# Nanobody side chains against a RelE/ParE family toxin

The target is a RelE/ParE family toxin from a type II toxin-antitoxin system.

Target sequence: MLIHKRAYEFLKDLKSEEKQRIVDKLKQLEDFPAVRLDIVKIAGETDTFRLRIGNYRALFKVYEQEKIIVIVKIDIRKRIYQ

Starting nanobody, numbered sequentially and not by an antibody scheme: QLQLVESGGGLVQPGGSLRLSCEASGFTFSNYMDYWYRQAPGKQRELVAFIYSDGMTNYADSVKGRFTISRDNAKNTVYLQMNSLRPEDTAIYYCAKLTSYSNSVELYWGKGTPVTVSS

Here is the predicted structure of the unmutated complex.
């Protein structure tokens, strides 16, 4: 599994508990597609998916022939109003 | 044209050292991630090491303390210094570069350089 620098930078700034929770969920992607995770495929993008982790979202891309998953970016769902 | 060319592989005895090089050409972005993979016969590719554009590095547990990844930006070249080589390090070693445009990423591979560690 590879983590793009912008996803790594996002994780680096998180508190240890939130970082560990996200990292643990990302490690479960090693079994993709045989996983029980909140994942949707991104329309219009080649082999690109989004994983929901509580209030966070991780965009990842799968290189199936190489057996590589790249974590492209991680962001937080911003709620302005309900 | 985007190219990655590995060199420095060969035959070496256990305990020996090799330095692999990966020369990149045609890449115009400064925010690259570089890494080394290896593939032994009959096995899947495994990550060996990576380096971010800011110099941060990481290693597979099986090579920690023995291998060092580095980059020379002036030469557009990434290195893998391999020390204390073991027979289980025998594999084809591939360099790769991960780039991004906005939300899109592209992964580029070299052709590979073989490394054999044997008596």
């Amino acid at each position: 599994m590879l983590i793009h620098k912008r996803a790594y930078e996002f994780l680096k700034d998180l508190k240890s508990e939130e970082k560990q929770r996200i990292v643990d969920k990302l490690k479960q992607l090693e079994d993709f597609p045989a996983v029980r995770l909140d994942i949707v495929k991104i329309a219009g993008e080649t082999d690109t998916f989004r994983l929901r982790i509580g209030n966070y979202r991780a965009l990842f891309k799968v290189y199936e022939q190489e057996k590589i998953i790249v974590i492209v970016k991680i962001d937080i769902r911003k709620r302005i109003y309900q | 044209q985007l190219q990655l060319v590995e060199s420095g592989g060969g035959l070496v005895q256990p305990g020996g050292s090799l330095r692999l090089s990966c020369e990149a050409s045609g890449f115009t972005f400064s925010n690259y991630m570089d890494y080394w993979y290896r593939q032994a016969p009959g096995k899947q590719r495994e990550l060996v090491a990576f380096i971010y554009s800011d110099g941060m590095t990481n290693y597979a547990d099986s090579v920690k303390g023995r291998f060092t990844i580095s980059r020379d930006n002036a030469k557009n070249t990434v290195y893998l210094q391999m020390n204390s080589l073991r027979p289980e390090d025998t594999a084809i070693y591939y360099c790769a570069k991960l780039t991004s445009y906005s939300n899109s990423v592209e992964l580029y591979w070299g052709k590979g350089t073989p490394v054999t560690v044997s008596s």

Every structure here is a prediction, and every binding outcome is inferred from those structures, not measured.

## The three CDR loops

Design 1 combines Met33→Gln in CDR1 with Val105→Met in CDR3, and the pair is predicted to be tolerated, with no real gain or loss. Neither this variant nor the starting nanobody can be placed reliably on the target, so there are no contacts to compare. The start remains the current lead.

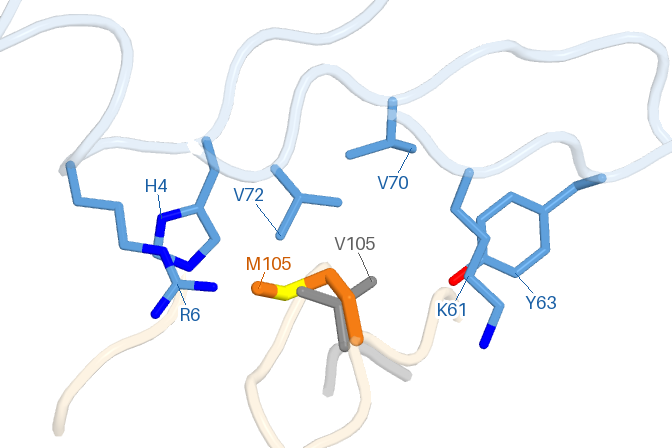
Val105→Met near target His4, Lys61, Tyr63 and Val72, with the old side chain in gray, the new one in orange and target residues in blue. Only one of the repeated predictions is pictured each time, with dashes for its possible hydrogen bonds; the text follows the consensus of the predictions, so the two can differ.

With Tyr52→Gly in CDR2 and Val105→Ile, design 2 is less likely to bind, by the model. Glycine removes an aromatic ring and loosens the backbone, while isoleucine adds a little bulk. The binding geometry is still uncertain, so contacts cannot explain the decline.

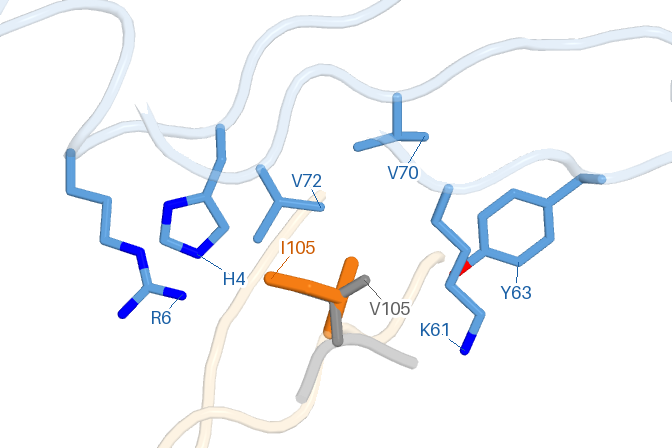
Val105→Ile, with target His4, Lys61, Tyr63 and Val72.

Design 3 makes two CDR3 swaps, Asn103→Asp and Val105→Phe, which together are predicted to be damaging. One adds a negative charge and the other a large ring. Without a dependable complex, neither can be singled out, and both are dropped.

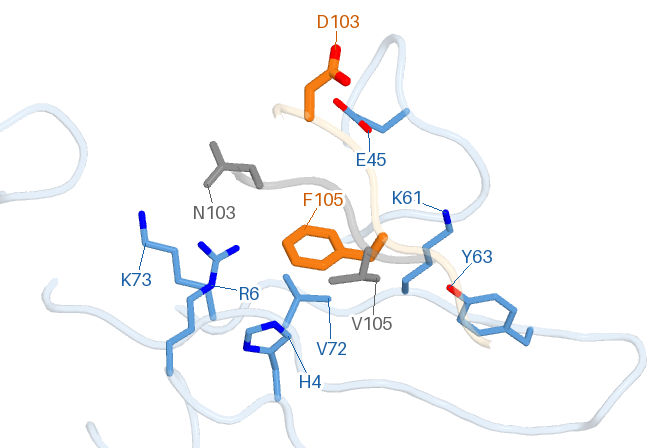
Val105→Phe and Asn103→Asp, with target His4, Arg6, Lys61, Val72 and Lys73.

Design 4 pairs Tyr35→Met in CDR1 with Ser53→Asp in CDR2 and is predicted to be advantageous. The nanobody now takes up a defined position, with its Met35 against target Leu2 and its Asp53 in a salt bridge with target Lys5. A flexible hydrophobic side chain suits leucine, and a carboxylate complements lysine, so either swap could contribute. Both are carried forward in the new lead.

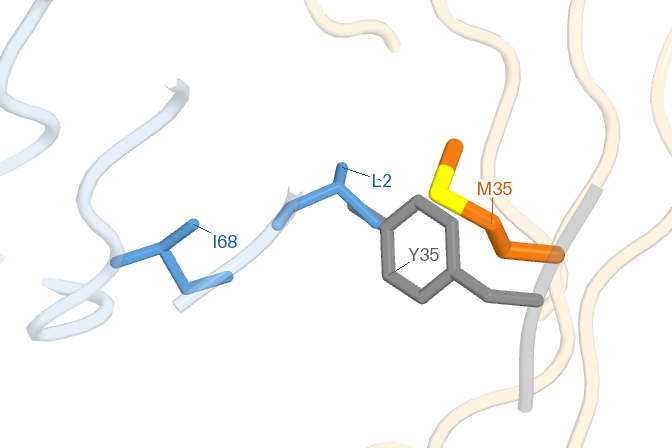
Tyr35→Met, with target Leu2 and Ile68.

## CDR2 and the target's N-terminal segment

In design 5, Tyr52→Glu and Met56→Phe are predicted to be severely damaging. In the current lead, binder Tyr52 hydrogen-bonds to the backbone of target Ile3 and lies against target His4 and Lys5, while binder Met56 touches target Tyr8. After the swaps, the model cannot settle on a complex. Glutamate lacks the flat packing surface of tyrosine, and phenylalanine is less adaptable than methionine, so both are plausible causes.

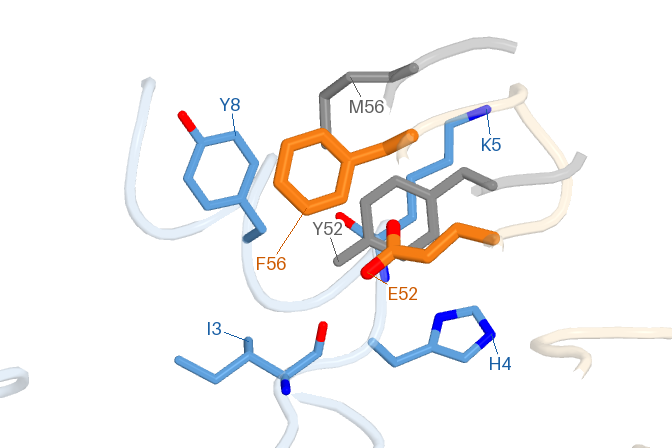
Tyr52→Glu and Met56→Phe, with target Ile3, His4, Lys5 and Tyr8.

Design 6, with Tyr52→Lys and Val105→Ile, is far less likely to bind, by the model. The lead's Val105 rests against target His4 and Val72 and makes a backbone hydrogen bond to target Lys61, but the variant has no reliable placement. Lysine gives up the tyrosine ring and would bring a positive charge near target Lys5. Isoleucine may also crowd its site, although its own effect is not isolated.

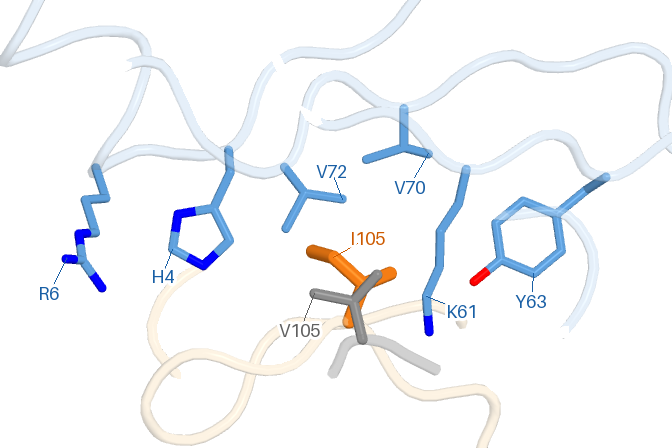
Val105→Ile, shown with target His4, Lys61, Val70 and Val72.

Tyr52→Gln and Asn103→Asp make up design 7, and the combination is predicted to be highly damaging. The lead's Asn103 hydrogen-bonds to target Lys73, a partner that ought to suit aspartate too, yet the complex becomes uncertain. Suspicion falls more naturally on glutamine, which can form hydrogen bonds but cannot pack like a ring.

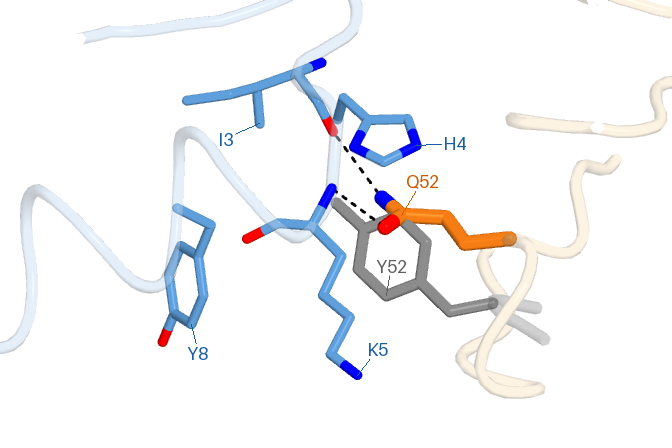
Tyr52→Gln, with target Ile3, His4, Lys5 and Tyr8.

Design 8 carries Tyr52→Trp alone, and the model finds it much less likely to bind. The defined arrangement is lost again, this time through a single swap. Being aromatic is evidently not enough: the larger indole probably cannot reproduce both the fit against target His4 and Lys5 and the hydrogen bond to target Ile3.

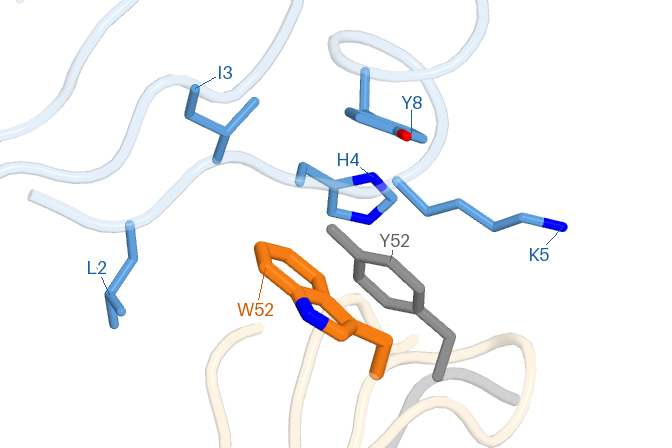
Tyr52→Trp, with target Leu2, Ile3, His4, Lys5 and Tyr8.

## CDR3 and CDR2 along the target's strands and helix

The single CDR3 swap of design 9, Leu107→Trp, is predicted to be strongly damaging. The lead's Leu107 contacts target Tyr63, a strand residue, through both packing and a backbone hydrogen bond. With tryptophan, no trustworthy complex emerges. One reading is that the extra bulk keeps the loop from lying comfortably along the strand.

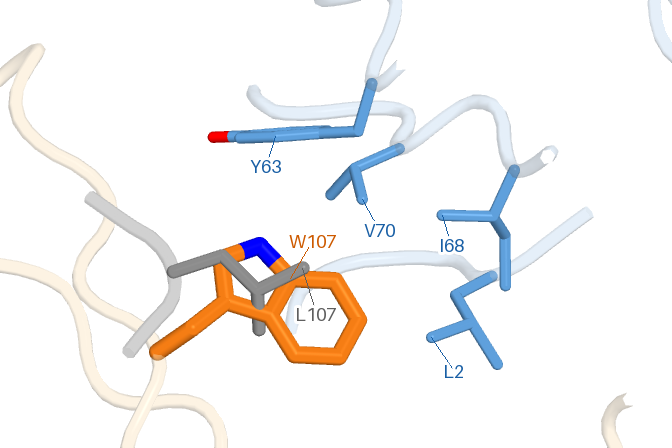
Leu107→Trp, with target Leu2, Tyr63, Ile68 and Val70.

Design 10 introduces Asp54→Tyr and Met56→Leu in CDR2 and is far less likely to bind, by the model. The lead's Asp54 forms a salt bridge with target Lys5, although it also lies near the like charge of target Glu9. Tyrosine removes the attraction along with the repulsion, and branched leucine may meet target Tyr8 less well than methionine does. The variant's position is too uncertain to separate these ideas, and design 4 remains the current lead.

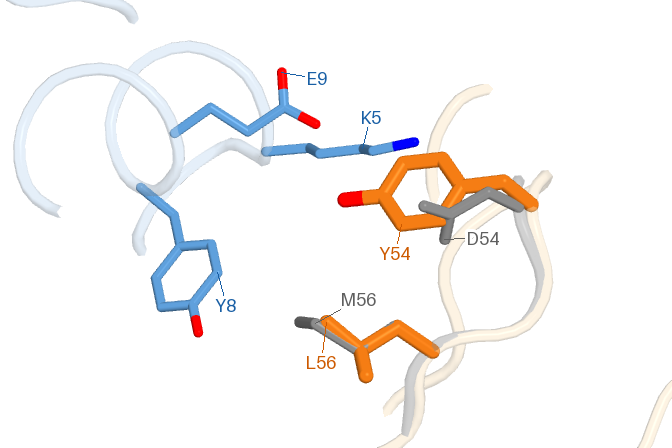
Asp54→Tyr and Met56→Leu laid onto the earlier design's pose, with target Lys5, Tyr8 and Glu9.

The single CDR3 swap of design 11, Ser102→Gly, is predicted to be advantageous. The residue's backbone hydrogen bond to target Arg6 is unchanged, and the gains appear at its neighbours: binder Ser100 now hydrogen-bonds to target His4, and binder Asn103 settles against target Leu59. Glycine allows backbone angles that other residues resist, which may let the loop seat itself better. This design becomes the current lead.

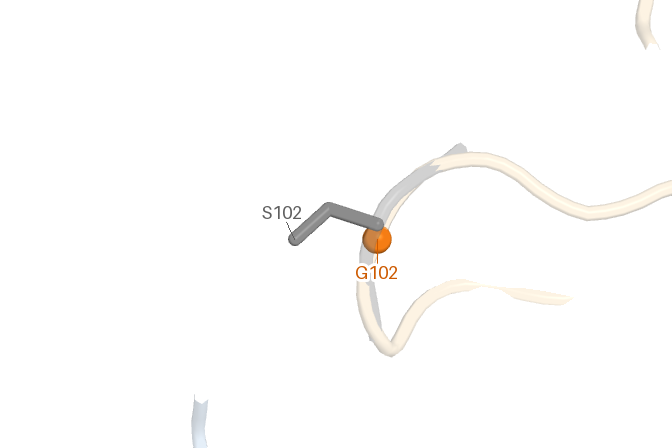
Ser102→Gly, with no target residue near enough to be drawn.

In design 12, Asp54→Ile and Asn103→Leu are predicted to be very damaging. Binder Ile54 touches target Lys5 and no longer sets a negative charge beside target Glu9. Binder Leu103 keeps the contact with target Leu59 and also reaches target Tyr81. These local changes look helpful and do not explain the result. Elsewhere, however, binder Tyr52 loses its packing against target His4, which may matter more than the added hydrophobic contact.

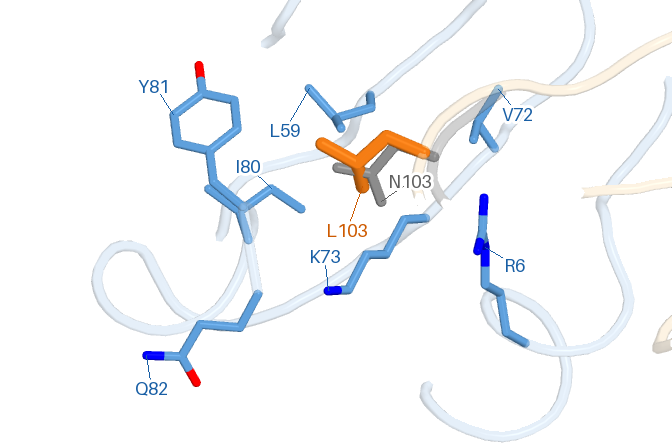
Asn103→Leu, with target Arg6, Leu59, Lys73 and Tyr81.

Ser100→Arg leaves design 13 much less likely to bind, by the model. The lead's small Ser100 sits against target His4 and hydrogen-bonds to it, whereas the arginine variant cannot be placed with confidence. Arginine is probably too long for this spot, and its charge may be unwelcome near target Arg6.

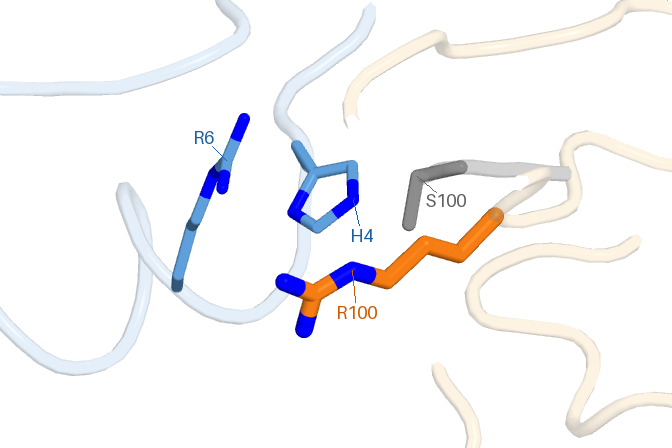
Ser100→Arg, with target His4 and Arg6.

## The loops around target Leu2, His4 and Lys73

Design 14 joins Asn31→Asp in CDR1 to Asn103→Asp and is more likely to bind, by the model. Binder Asp103 stays against target Leu59 and adds packing and a salt bridge with target Lys73. Binder Asp31 only grazes target His4 and Arg6, where the asparagine had packing and a backbone hydrogen bond to that histidine. Target Leu2 also exchanges a contact with binder Leu47 for one with binder Met33.

The salt bridge is an appealing explanation, but it is not isolated, and Asn103→Asp also appears in the unfavorable designs 3 and 7, with different partners and backgrounds. Both swaps pass into the new lead.

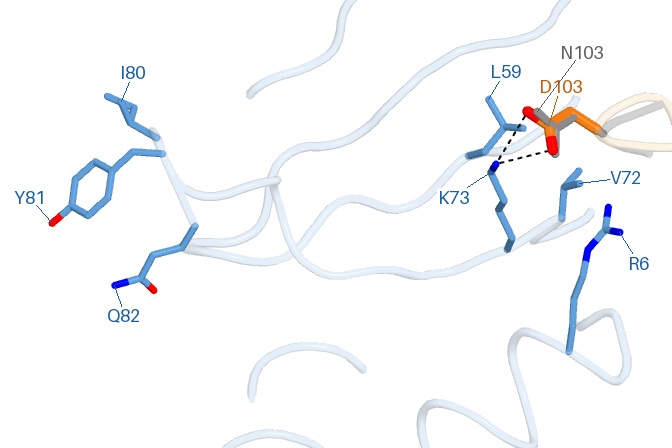
Asn103→Asp, with target Arg6, Leu59, Val72 and Lys73.

For design 15, Met35→Tyr and Ser104→Asn are predicted to be severely damaging. Binder Tyr35 still meets target Leu2 and even adds a hydrogen bond to the backbone of target Ile3, while binder residue 104 only brushes target Glu45 in either form. The surroundings shift, though. Binder Met33 moves from target Leu2 to His4 and Lys5, binder Phe50 reaches target Tyr8, and binder Tyr52 loses target His4. The bulkier ring may push its neighbours out of place, which would agree with design 4, but neither design changes position 35 alone.

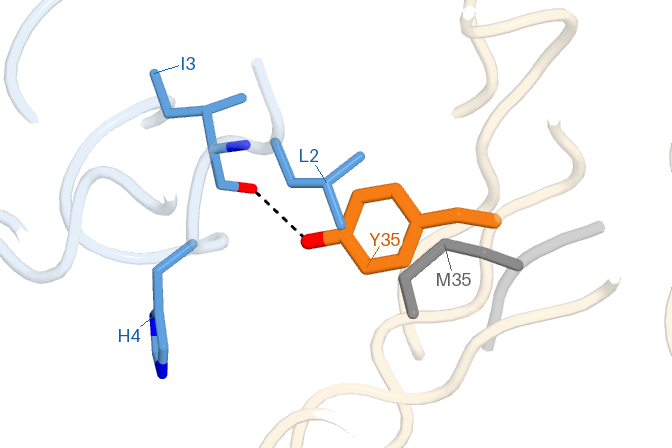
Met35→Tyr, with target Leu2, Ile3 and His4.

Design 16 has only Tyr52→Phe, and the model rates it far less likely to bind. In the current lead, the tyrosine ring lies against target His4, Lys5 and Tyr8, and the residue hydrogen-bonds to the backbone of target Ile3. Phenylalanine lacks just the hydroxyl, yet the complex is no longer well defined. This suggests that the hydrogen bond is central to holding the nanobody in place.

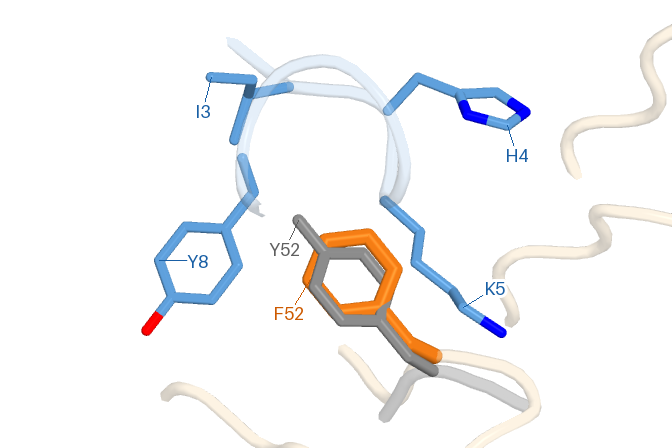
Tyr52→Phe, with target Ile3, His4, Lys5 and Tyr8.

Asp103→Pro and Leu107→Trp, combined in design 17, are predicted to be highly damaging. Proline keeps no lasting target contact, giving up both Leu59 and the salt bridge with Lys73. Tryptophan still lies against target Tyr63 and Ile68 but loses the backbone hydrogen bond to Tyr63, in keeping with the reading of design 9. Binder Met33 and Phe50 gain contacts at the target's N-terminus, but binder Leu98 leaves target Val70, and target His4 loses its packing with binder Tyr52 and its hydrogen bond to binder Ser100. Neither swap is kept.

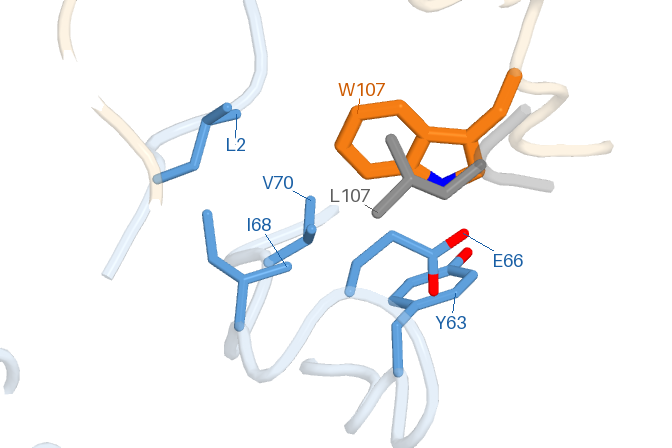
Leu107→Trp, with target Tyr63, Glu66, Ile68 and Val70.

## The interface as a whole

The best overall is design 14, which carries Asn31→Asp, Tyr35→Met, Ser53→Asp, Ser102→Gly and Asn103→Asp. By the model, it is far more likely to bind than the start, although confidence in its interface is only moderate.

Its sequence: QLQLVESGGGLVQPGGSLRLSCEASGFTFSDYMDMWYRQAPGKQRELVAFIYDDGMTNYADSVKGRFTISRDNAKNTVYLQMNSLRPEDTAIYYCAKLTSYGDSVELYWGKGTPVTVSS

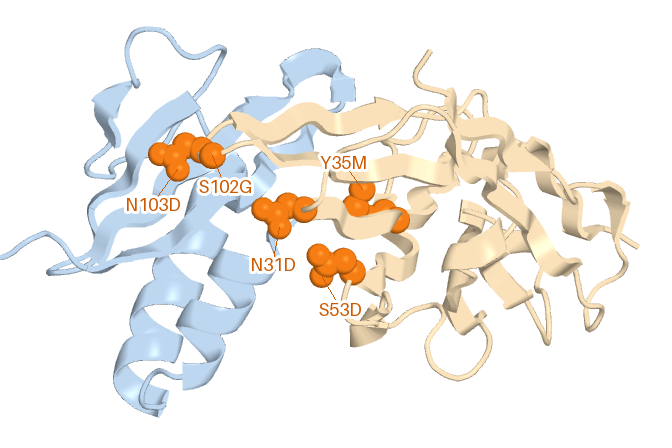
The whole final complex, with the target in pale blue, the binder in pale orange and the side chains that differ from the start as orange spheres.

At the target's N-terminal segment, the predictions favor tyrosine at binder position 52, with its hydrogen bond to the Ile3 backbone and its ring against His4, Lys5 and Tyr8. Even phenylalanine and tryptophan fare poorly there. The favored arrangement also surrounds target Leu2 with hydrophobic, non-aromatic side chains, binder Met33, Met35 and Leu98, and sets binder Met56 against target Tyr8. Small residues suit the nearby part of CDR3, with serine at 100 for target His4 and glycine at 102 for target Arg6.

Along the target's strands, the predictions favor modest aliphatic residues at binder positions 105 and 107, whose backbones hydrogen-bond to target Lys61 and Tyr63, with framework Tyr37 and Trp109 covering target Ile68. Acidic side chains at binder positions 53, 103 and 106 pair with target Lys5, Lys73 and Lys61, respectively, though no design tests any of these bridges alone.

The predictions disfavor replacing binder Tyr52, placing arginine at 100 or tryptophan at 107 and, less certainly, tyrosine at 35 or proline at 103. They also disfavor gaining new contacts at the cost of those around target His4.